# Nanobody edits against a bacterial serine/threonine dehydratase

Target, serine/threonine dehydratase: MVTHSSGNHGQALAYAARAAGAPCTVVIPEGAPAIKIDQVRALGATVVIVPPAERLTEARRIAEAAGLTLIPPFDDRSIIAGQGTVGLEIVEQAPDVDVVLVPVGGGGLASGTAAAVKALAPHVAVIGVEPEYAADARDSLAAGEVVVWDLADTYRTSADGLRTNLSELTLAHLGRYLDGIVTVTEDEIRAANARLVRDARLVVEPSGAVTTAARMFRAGELPGGRTVAVVSGGNIDPALLATLATL

Starting nanobody, numbered sequentially along the chain: QVQLQESGGGLVQAGDSLRLSCTTSGSTSRIKTEGWFRQAPGEEREFGASINKNGGPYYADSVKGRFTISRDNAKNTVYLQMNSLKAEDTAVYYCAAANFFFIRRASFYSYWGQGTQVTVSS

Computed backbone of the complex, before any changes:
């Protein structure tokens, strides 16, 4: 199996491959957090580090050359359907919700959540959240086609799990189901991350804090009412965790 | 309160261009999204285009490439430039505004103009 992801998808695939006794290769962009690379290696996967622009091309080349299956982190109907369980649980656990905030990277979680919420509670607003330096989904929705941001900009966000552009499939889903999209600054992400660690006692990486940041700092840009903010991802650098705990 | 006033509608021939204007007045500092919707006789109101400060502009597939939404902040005015008009573009055109960043769902827009008729004859 081959995938391209520096994040939780790569770790999940490495875990599943080890459990099945199958080979796994994870193509990771340069500049990915060392903890994420180390965790993938510790699960027995082969790690190939490439320039960020080459990650998809290299993953495809490795899959073809070795006769391996390419498993994308978000560009698959089964992955999007699996992420839809988040939307089902939201509606079940918070039936009076008015607004759902969902992080947007490659668009799989946002697509699945938005589709499920629209099916079960069509009056609920589902709003995507992106970092200011990786707001490619906003631009792609406006253009009606996949937009890829300059890597010099996307590597400025601490929310490394949200640097990935949309796919054709996730753009189509978000274009149908997503009601709005907002951006948050790096300072806002850091403050929200600290709030989650200290006050909610949640071990959350920066990518998982963007929706909390939107709720804390972008309330004037969001509809009011009962809000569910999806907190996704716990692979935080221990040094960063220690810093956030003392803010 | 927020008041919206459309202008620029009228009768044109297929293939012609027309420019709609929407002037916003009142407590406008909270407005985050402005858009144009249209309603043909016997049909539901449909999204045309929207613009906000955080992203966009956004367009319905039926008008993309022919219509352009733009904003003049100094005049508090949003324009819809409609090129290559077709008979199917005949509708009442409504300007709308929202206090939040929305893309296309009419039910999330809080403020509406009275509408301006656009008629495209062959």
């Amino acid at each position: 199996m081959v995938t391209h992801s520096s994040g939780n998808h790569g770790q999940a695939l490495a875990y599943a491959a080890r459990a099945a006794g199958a080979p796994c290769t994870v193509v990771i962009p340069e500049g990915a957090p060392a903890i994420k690379i180390d965790q993938v290696r510790a699960l027995g996967a082969t790690v190939v580090i490439v320039p960020p622009a080459e990650r998809l091309t290299e993953a495809r080349r490795i899959a073809e050359a070795a006769g391996l299956t390419l498993i994308p982190p978000f560009d698959d109907r089964s992955i999007i359907a699996g992420q839809g369980t988040v939307g089902l649980e939201i509606v079940e656990q918070a039936p009076d919700v008015d607004v759902v905030l969902v992080p947007v990277g490659g668009g799989g979680l946002a697509s699945g959540t938005a589709a499920a919420v629209k099916a079960l509670a069509p009056h609920v607003a589902v709003i995507g959240v992106e970092p200011e330096y990786a707001a490619d989904a906003r631009d792609s929705l406006a253009a009606g086609e996949v937009v890829v941001w300059d890597l010099a900009d996307t590597y400025r966000t601490s929310a490394d799990g949200l640097r990935t552009n949309l796919s054709e499939l996730t753009l189509a889903h978000l274009g149908r189901y997503l009601d709005g999209i907002v951006t948050v600054t790096e300072d806002e992400i850091r403050a929200a991350n600290a709030r989650l660690v200290r006050d909610a006692r949640l071990v959350v990486e920066p990518s998982g804090a963007v929706t909390t940041a939107a709720r804390m700092f972008r309330a004037g840009e969001l509809p009011g009412g009962r809000t569910v903010a999806v907190v996704s991802g716990g692979n935080i650098d221990p040094a960063l965790l220690a810093t956030l705990a003392t803010l | 309160q927020v008041q919206l006033q459309e202008s620029g509608g009228g009768l044109v021939q297929a293939g012609d261009s027309l420019r709609l204007s929407c002037t916003t007045s009142g407590s406008t500092s909270r407005i985050k999204t402005e858009g144009w919707f249209r309603q043909a006789p016997g049909e539901e109101r449909e999204f045309g285009a929207s613009i906000n400060k955080n992203g966009g502009p956004y367009y319905a597939d039926s008008v993309k490439g022919r219509f352009t939404i733009s904003r003049d902040n100094a005049k508090n005015t949003v324009y819809l430039q409609m090129n290559s008009l077709k008979a199917e573009d005949t509708a009442v055109y409504y300007c709308a505004a929202a206090n939040f960043f929305f893309i296309r769902r009419a039910s999330f827009y809080s403020y509406w103009g009275q509408g301006t008729q656009v008629t495209v004859s062959s």

All structures and binding changes here come from computational prediction, not from experiments.

## Candidate 1: p.Arg104His, p.Arg105Val

In the binder's CDR3, Arg104 grazes target Gly175. Arg105 forms a salt bridge with target Asp179 and hydrogen-bonds to the Pro122 backbone, near the like-charged Lys118.

Predicted binding by the His104/Val105 variant trails that of the reference, initially the starting nanobody. No reliable pose emerges. Valine's side chain cannot hydrogen-bond to Asp179, which may matter, but either edit could be responsible.

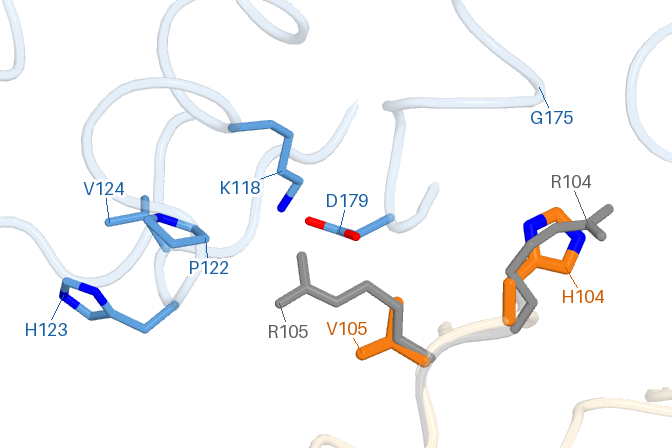
p.Arg104His and p.Arg105Val, laid onto the reference pose near target Gly175 and Asp179, with old side chains gray, new ones orange and target residues blue. In every panel, a dashed line is a polar contact in that particular model; some don't hold up in repeat predictions, and the text doesn't count them.

## Candidate 2: p.Gly55Asp, p.Phe100His

Binder Gly55, in CDR2, brushes target Arg138. Phe100, in CDR3, lies against the target's Gly220–Pro223 stretch.

The modelled interaction between the target and the Asp55/His100 variant suffers. Its placement is uncertain. Histidine may be too polar for that surface, or aspartate may restrict a backbone that glycine leaves flexible.

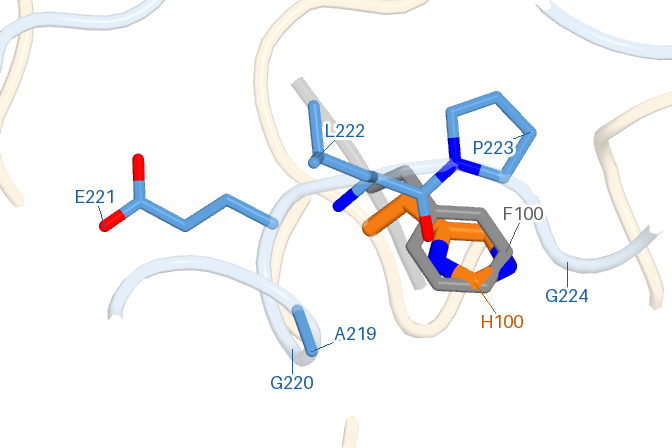
p.Phe100His beside target Gly220, Glu221, Leu222 and Pro223.

## Candidate 3: p.Gly56Leu, p.Phe108Asp

Binder Gly56, in CDR2, only skims target Ala142, while Phe108, in CDR3, covers target Ala125 and Asp179.

With Leu56 and Asp108 in place, binding is predicted to be weaker than for the reference. The binder finds no dependable pose. Replacing a ring with a negative charge beside target Asp179 is a plausible cost, though the edits are not tested separately.

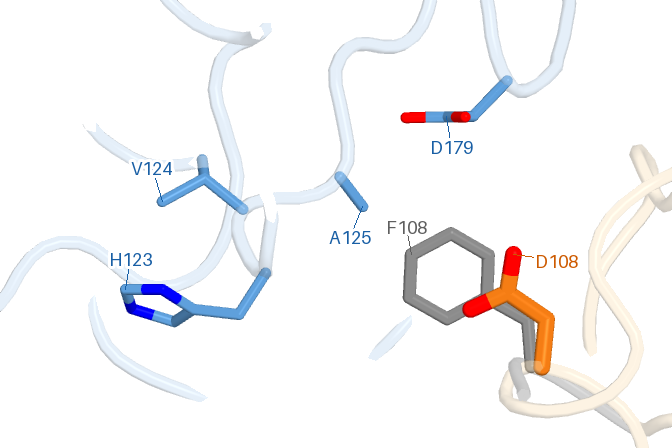
p.Phe108Asp, laid onto the reference pose near target Ala125 and Asp179.

## Candidate 4: p.Phe100Tyr, p.Ile103Leu

Binder Phe100 rests on target Gly220–Pro223. Ile103, also in CDR3, touches target Asp179 and Gly180 and shares a backbone hydrogen bond with Asp179.

With Tyr100 and Leu103, the nanobody likely ranks below the reference as a binder. Both edits are conservative, and without a trustworthy pose the contacts offer no explanation.

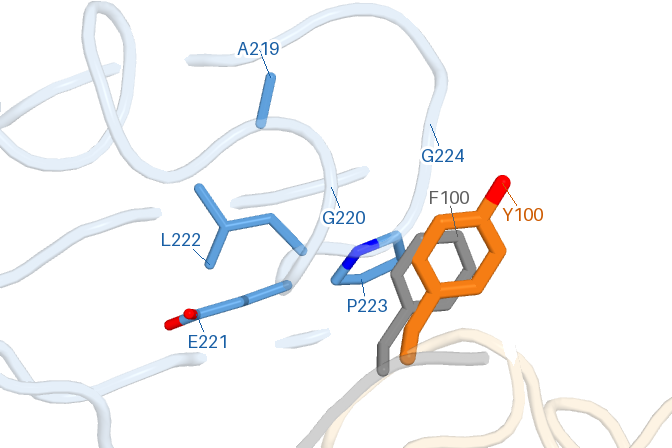
p.Phe100Tyr beside target Gly220, Glu221, Leu222 and Pro223.

## Candidate 5: p.Phe101Ile, p.Phe102Ile

In CDR3, Phe101 sits against target Val182 and Glu221, bonding backbone to backbone with the latter. Phe102 leans on target Pro223.

Predicted binding by the double isoleucine variant far surpasses that of the reference. Ile101 keeps its predecessor's contacts, Ile102 only lightly meets target Ile127, Asp179 and Pro223, and binder Phe100 loses touch with target Glu221. The contacts do not explain the gain, but smaller, β-branched side chains may favor an extended loop. This candidate becomes the reference.

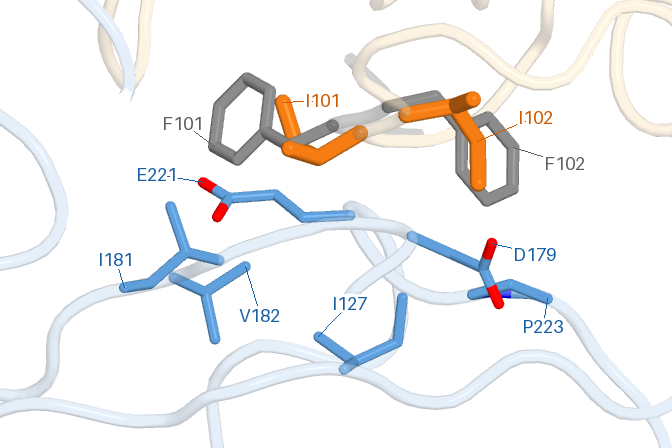
p.Phe101Ile and p.Phe102Ile near target Val182, Glu221 and Pro223.

## Candidate 6: p.Gly56Phe, p.Phe100Tyr, p.Ile103Leu, p.Ser107Arg

Binder Gly56 skims target Ala142, Phe100 contacts target Leu222 and Pro223, and Ile103 holds target Asp179 and Gly180. Ser107, in CDR3, has no consistent partner.

The computed interaction between the target and this variant benefits. Phe56 lies against target Arg138, a pairing that suits an aromatic ring. Tyr100 adds target Glu221, and Leu103 preserves the existing contacts. Arg107 meets target His123 and hydrogen-bonds to its backbone, while binder Arg104 gains bonds to the target's Gly175 and Arg176 backbones.

The broader interface probably helps. Tyr100 and Leu103 fared poorly in candidate 4, so they either depend on context or are outweighed here. All four edits enter the reference.

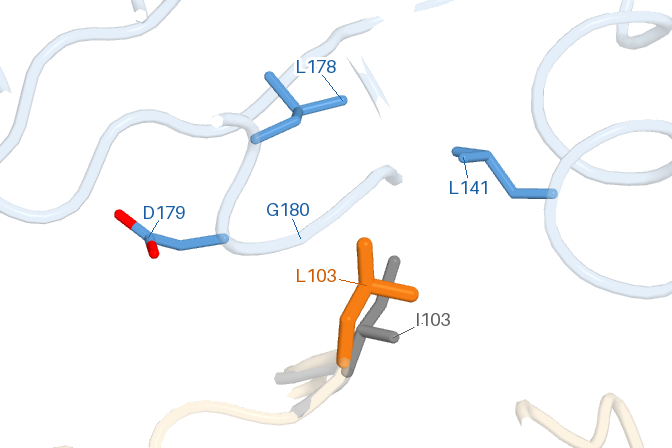
p.Ile103Leu near target Leu141, Leu178, Asp179 and Gly180.

## Candidate 7: p.Ile101Ala, p.Arg105Asn

Binder Ile101 contacts target Val182 and Glu221. Arg105 pairs with target Asp179 and bonds to the Pro122 backbone.

With Ala101 and Asn105 in place, predicted binding is much weaker than for the reference. Ala101 keeps the backbone bond to target Glu221 but loses the packing, and Asn105 makes only a hydrogen bond to target Asp179. Binder Lys53 and Arg104 also lose contacts, with target Glu221 and Leu178 respectively. A gap left beside target Val182 may loosen the loop.

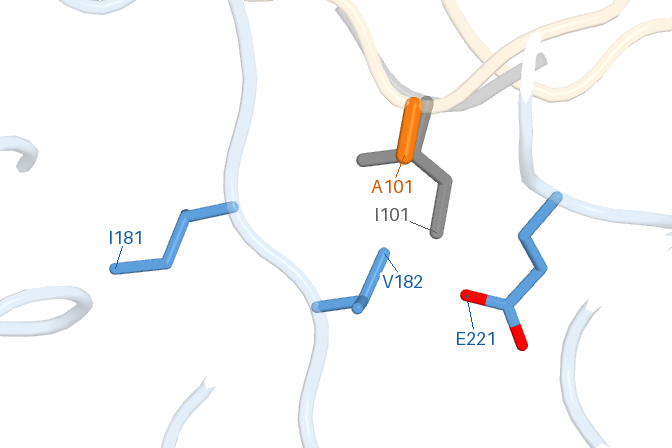
p.Ile101Ala near target Ile181, Val182 and Glu221.

## Candidate 8: p.Arg104Tyr, p.Arg105Gln

Binder Arg104 hydrogen-bonds to the backbones of target Gly175, Arg176 and Leu178. Arg105 engages target Pro122 and Asp179.

With Tyr104 and Gln105, the nanobody likely ranks far below the reference as a binder. Tyr104 bonds only to target Arg176, and Gln105 trades the salt bridge for a hydrogen bond to Asp179. A single hydroxyl probably cannot replace arginine's several donors at 104.

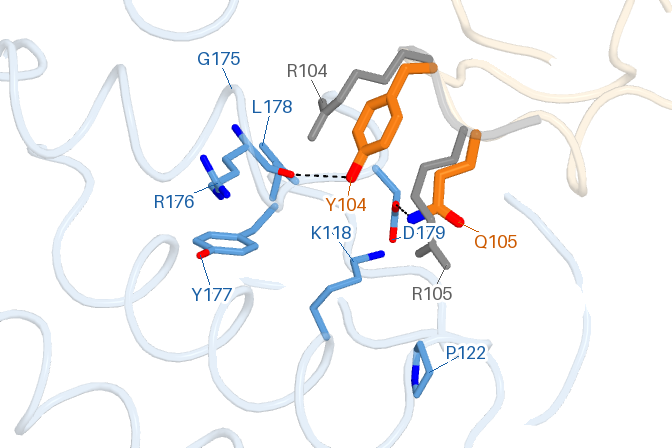
p.Arg104Tyr and p.Arg105Gln near target Gly175, Arg176, Leu178 and Asp179.

## Candidate 9: p.Asn54Asp, p.Arg105Asn

Binder Asn54, in CDR2, has no stable contact in the reference. Arg105 binds target Asp179 and Pro122 but sits near the positive Lys118.

Predicted binding by the Asp54/Asn105 variant surpasses that of the reference. Asn105 hydrogen-bonds to target Asp179, and neither it nor binder Arg104 now lies close to target Lys118. Reduced repulsion may help, though candidate 7 had the same relief. The contacts explain the gain only partly, since Asp54 approaches the like-charged target Glu221 and Arg107 loses its hydrogen bond.

Both edits carry forward. Asn105 is evidently tolerated, which points toward Ala101 as the problem in candidate 7.

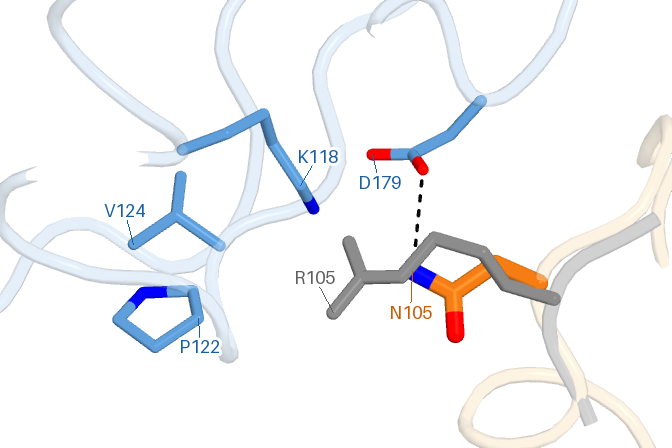
p.Arg105Asn near target Lys118, Pro122 and Asp179.

## Candidate 10: p.Tyr100Ile, p.Arg104Tyr

Binder Tyr100 covers target Glu221–Pro223, and Arg104 bonds to the target backbone at Gly175, Arg176 and Leu178.

The modelled interaction between the target and the Ile100/Tyr104 variant suffers. Ile100 touches the same residues, but Tyr104 again retains only target Arg176. The lost hydrogen bonds are a likely cause, although losing the ring at 100 may contribute.

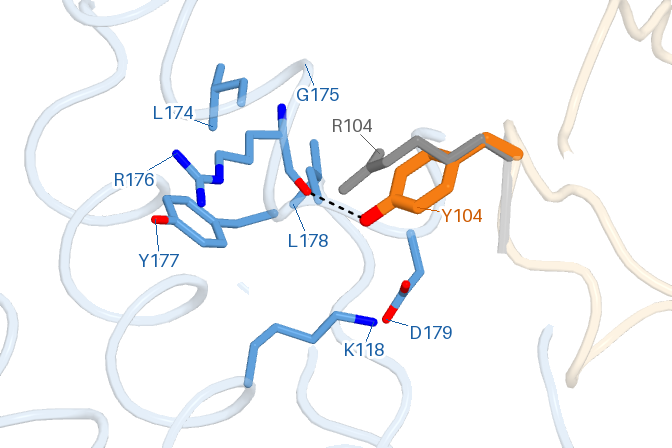
p.Arg104Tyr near target Gly175, Arg176 and Leu178.

## Candidate 11: p.Phe56Ser, p.Tyr100Thr

Binder Phe56 rests against target Arg138, and Tyr100 against target Glu221–Pro223.

With Ser56 and Thr100 in place, binding is expected to be much weaker than for the reference. Ser56 has no lasting contact, while Thr100 keeps its neighbors. Exchanging two rings for small polar groups probably buries less surface.

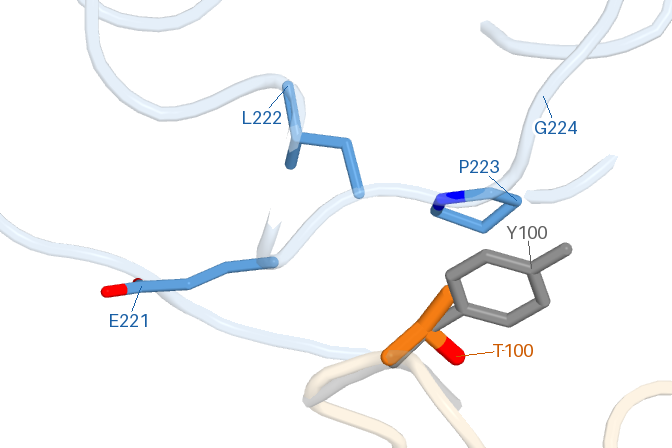
p.Tyr100Thr beside target Glu221, Leu222 and Pro223.

## Candidate 12: p.Phe56Asn, p.Pro57Arg, p.Tyr58Leu, p.Arg107Trp

In CDR2, Phe56 contacts target Arg138, Pro57 grazes Ala142, and Tyr58 lies on Leu141 while hydrogen-bonding to the Gly175 backbone. Binder Arg107 touches target His123.

With these edits, the nanobody likely ranks far below the reference as a binder. Asn56 hardly reaches target Arg138, and Leu58 shifts to Ala142 without a hydrogen bond. Arg57 and Trp107 keep the old contacts, so the missing CDR2 rings are the likelier cause.

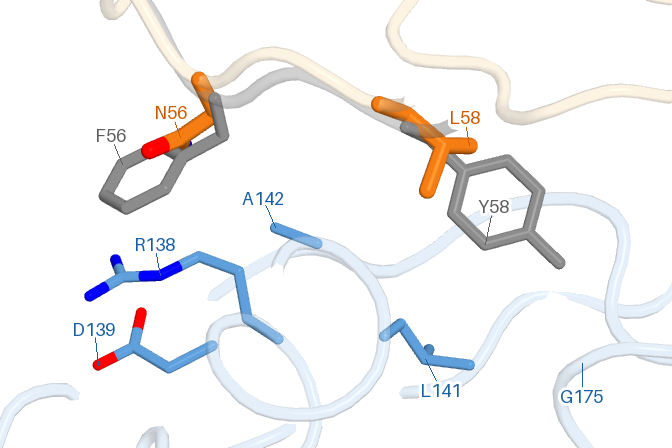
p.Phe56Asn and p.Tyr58Leu near target Arg138, Leu141, Ala142 and Gly175.

## Candidate 13: p.Lys53Val, p.Phe56Trp, p.Pro57Phe, p.Asn99Phe

Binder Lys53, in CDR2, forms a salt bridge with target Glu221, and Phe56 meets target Arg138. Pro57 and CDR3's Asn99 brush target Ala142 and Gly220 respectively.

Predicted binding by this variant trails that of the reference. Trp56 spreads across target Arg138, Asp139 and Ala142, but Phe57 and Phe99 stay peripheral. Val53 loses the salt bridge, and binder Tyr58 loses its bond to target Gly175. The extra packing apparently fails to offset these polar losses.

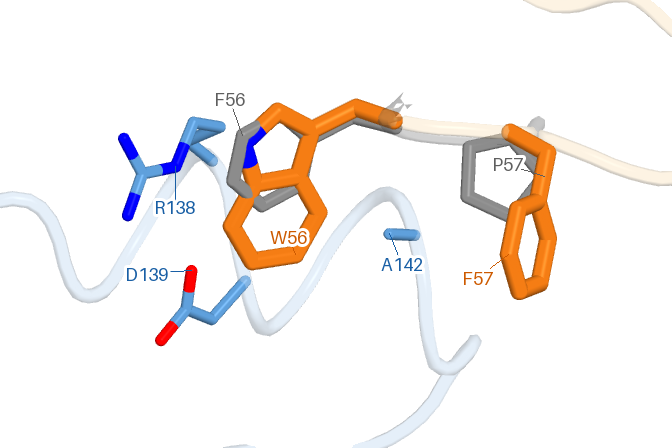
p.Phe56Trp and p.Pro57Phe near target Arg138, Asp139 and Ala142.

## Candidate 14: p.Phe56Leu, p.Tyr58Arg

Binder Phe56 sits on target Arg138, while Tyr58 engages target Leu141 and Gly175.

The computed interaction between the target and the Leu56/Arg58 variant suffers greatly. No credible pose results. Both rings are gone, and a charged arginine may be a poor partner for target Leu141.

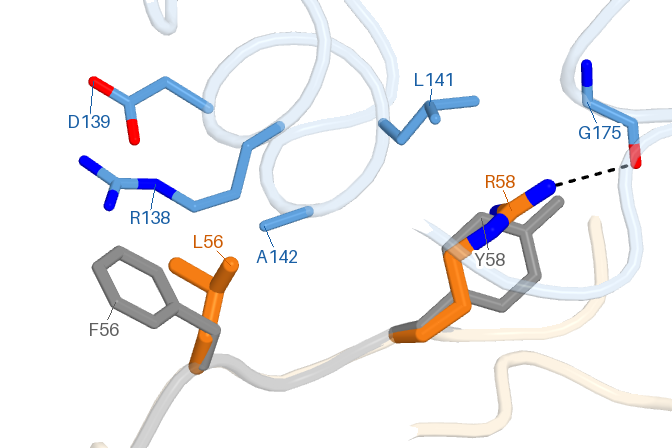
p.Phe56Leu and p.Tyr58Arg near target Arg138, Leu141 and Gly175.

## The final design

Candidate 9 is the best overall, with a confidently modelled interface and much better predicted binding than the start. It carries p.Asn54Asp, p.Gly56Phe, p.Phe100Tyr, p.Phe101Ile, p.Phe102Ile, p.Ile103Leu, p.Arg105Asn and p.Ser107Arg.

Final sequence: QVQLQESGGGLVQAGDSLRLSCTTSGSTSRIKTEGWFRQAPGEEREFGASINKDGFPYYADSVKGRFTISRDNAKNTVYLQMNSLKAEDTAVYYCAAANYIILRNARFYSYWGQGTQVTVSS

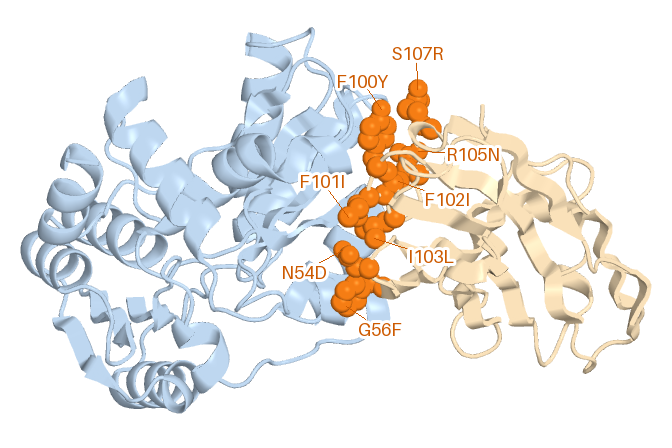
The final complex, with the target pale blue, the binder pale orange and side chains that differ from the start as orange spheres.

## What this target wants

Every candidate combines edits, so preferences at single positions are inferences.

In CDR3, the predictions favor a hydrophobic stretch whose backbone bonds to target Glu221 and Asp179, through binder positions 101 and 103. They favor isoleucines at 101 and 102, leucine or isoleucine at 103, and rings at 100 and 108, over target Pro223 and Ala125. Arginine suits 104, where it bonds along the target's Gly175–Leu178 backbone. Position 105 appears to need a polar partner for target Asp179, but no charge, and Arg107 extends the interface to target His123.

In CDR2, they favor Lys53 opposite target Glu221, an aromatic residue at 56 against target Arg138, and Tyr58 spanning target Leu141 and Gly175.

They disfavor alanine at 101, tyrosine at 104, an acid at 108, loss of the rings at 56, 58 or 100, and added bulk at the expense of salt bridges and hydrogen bonds.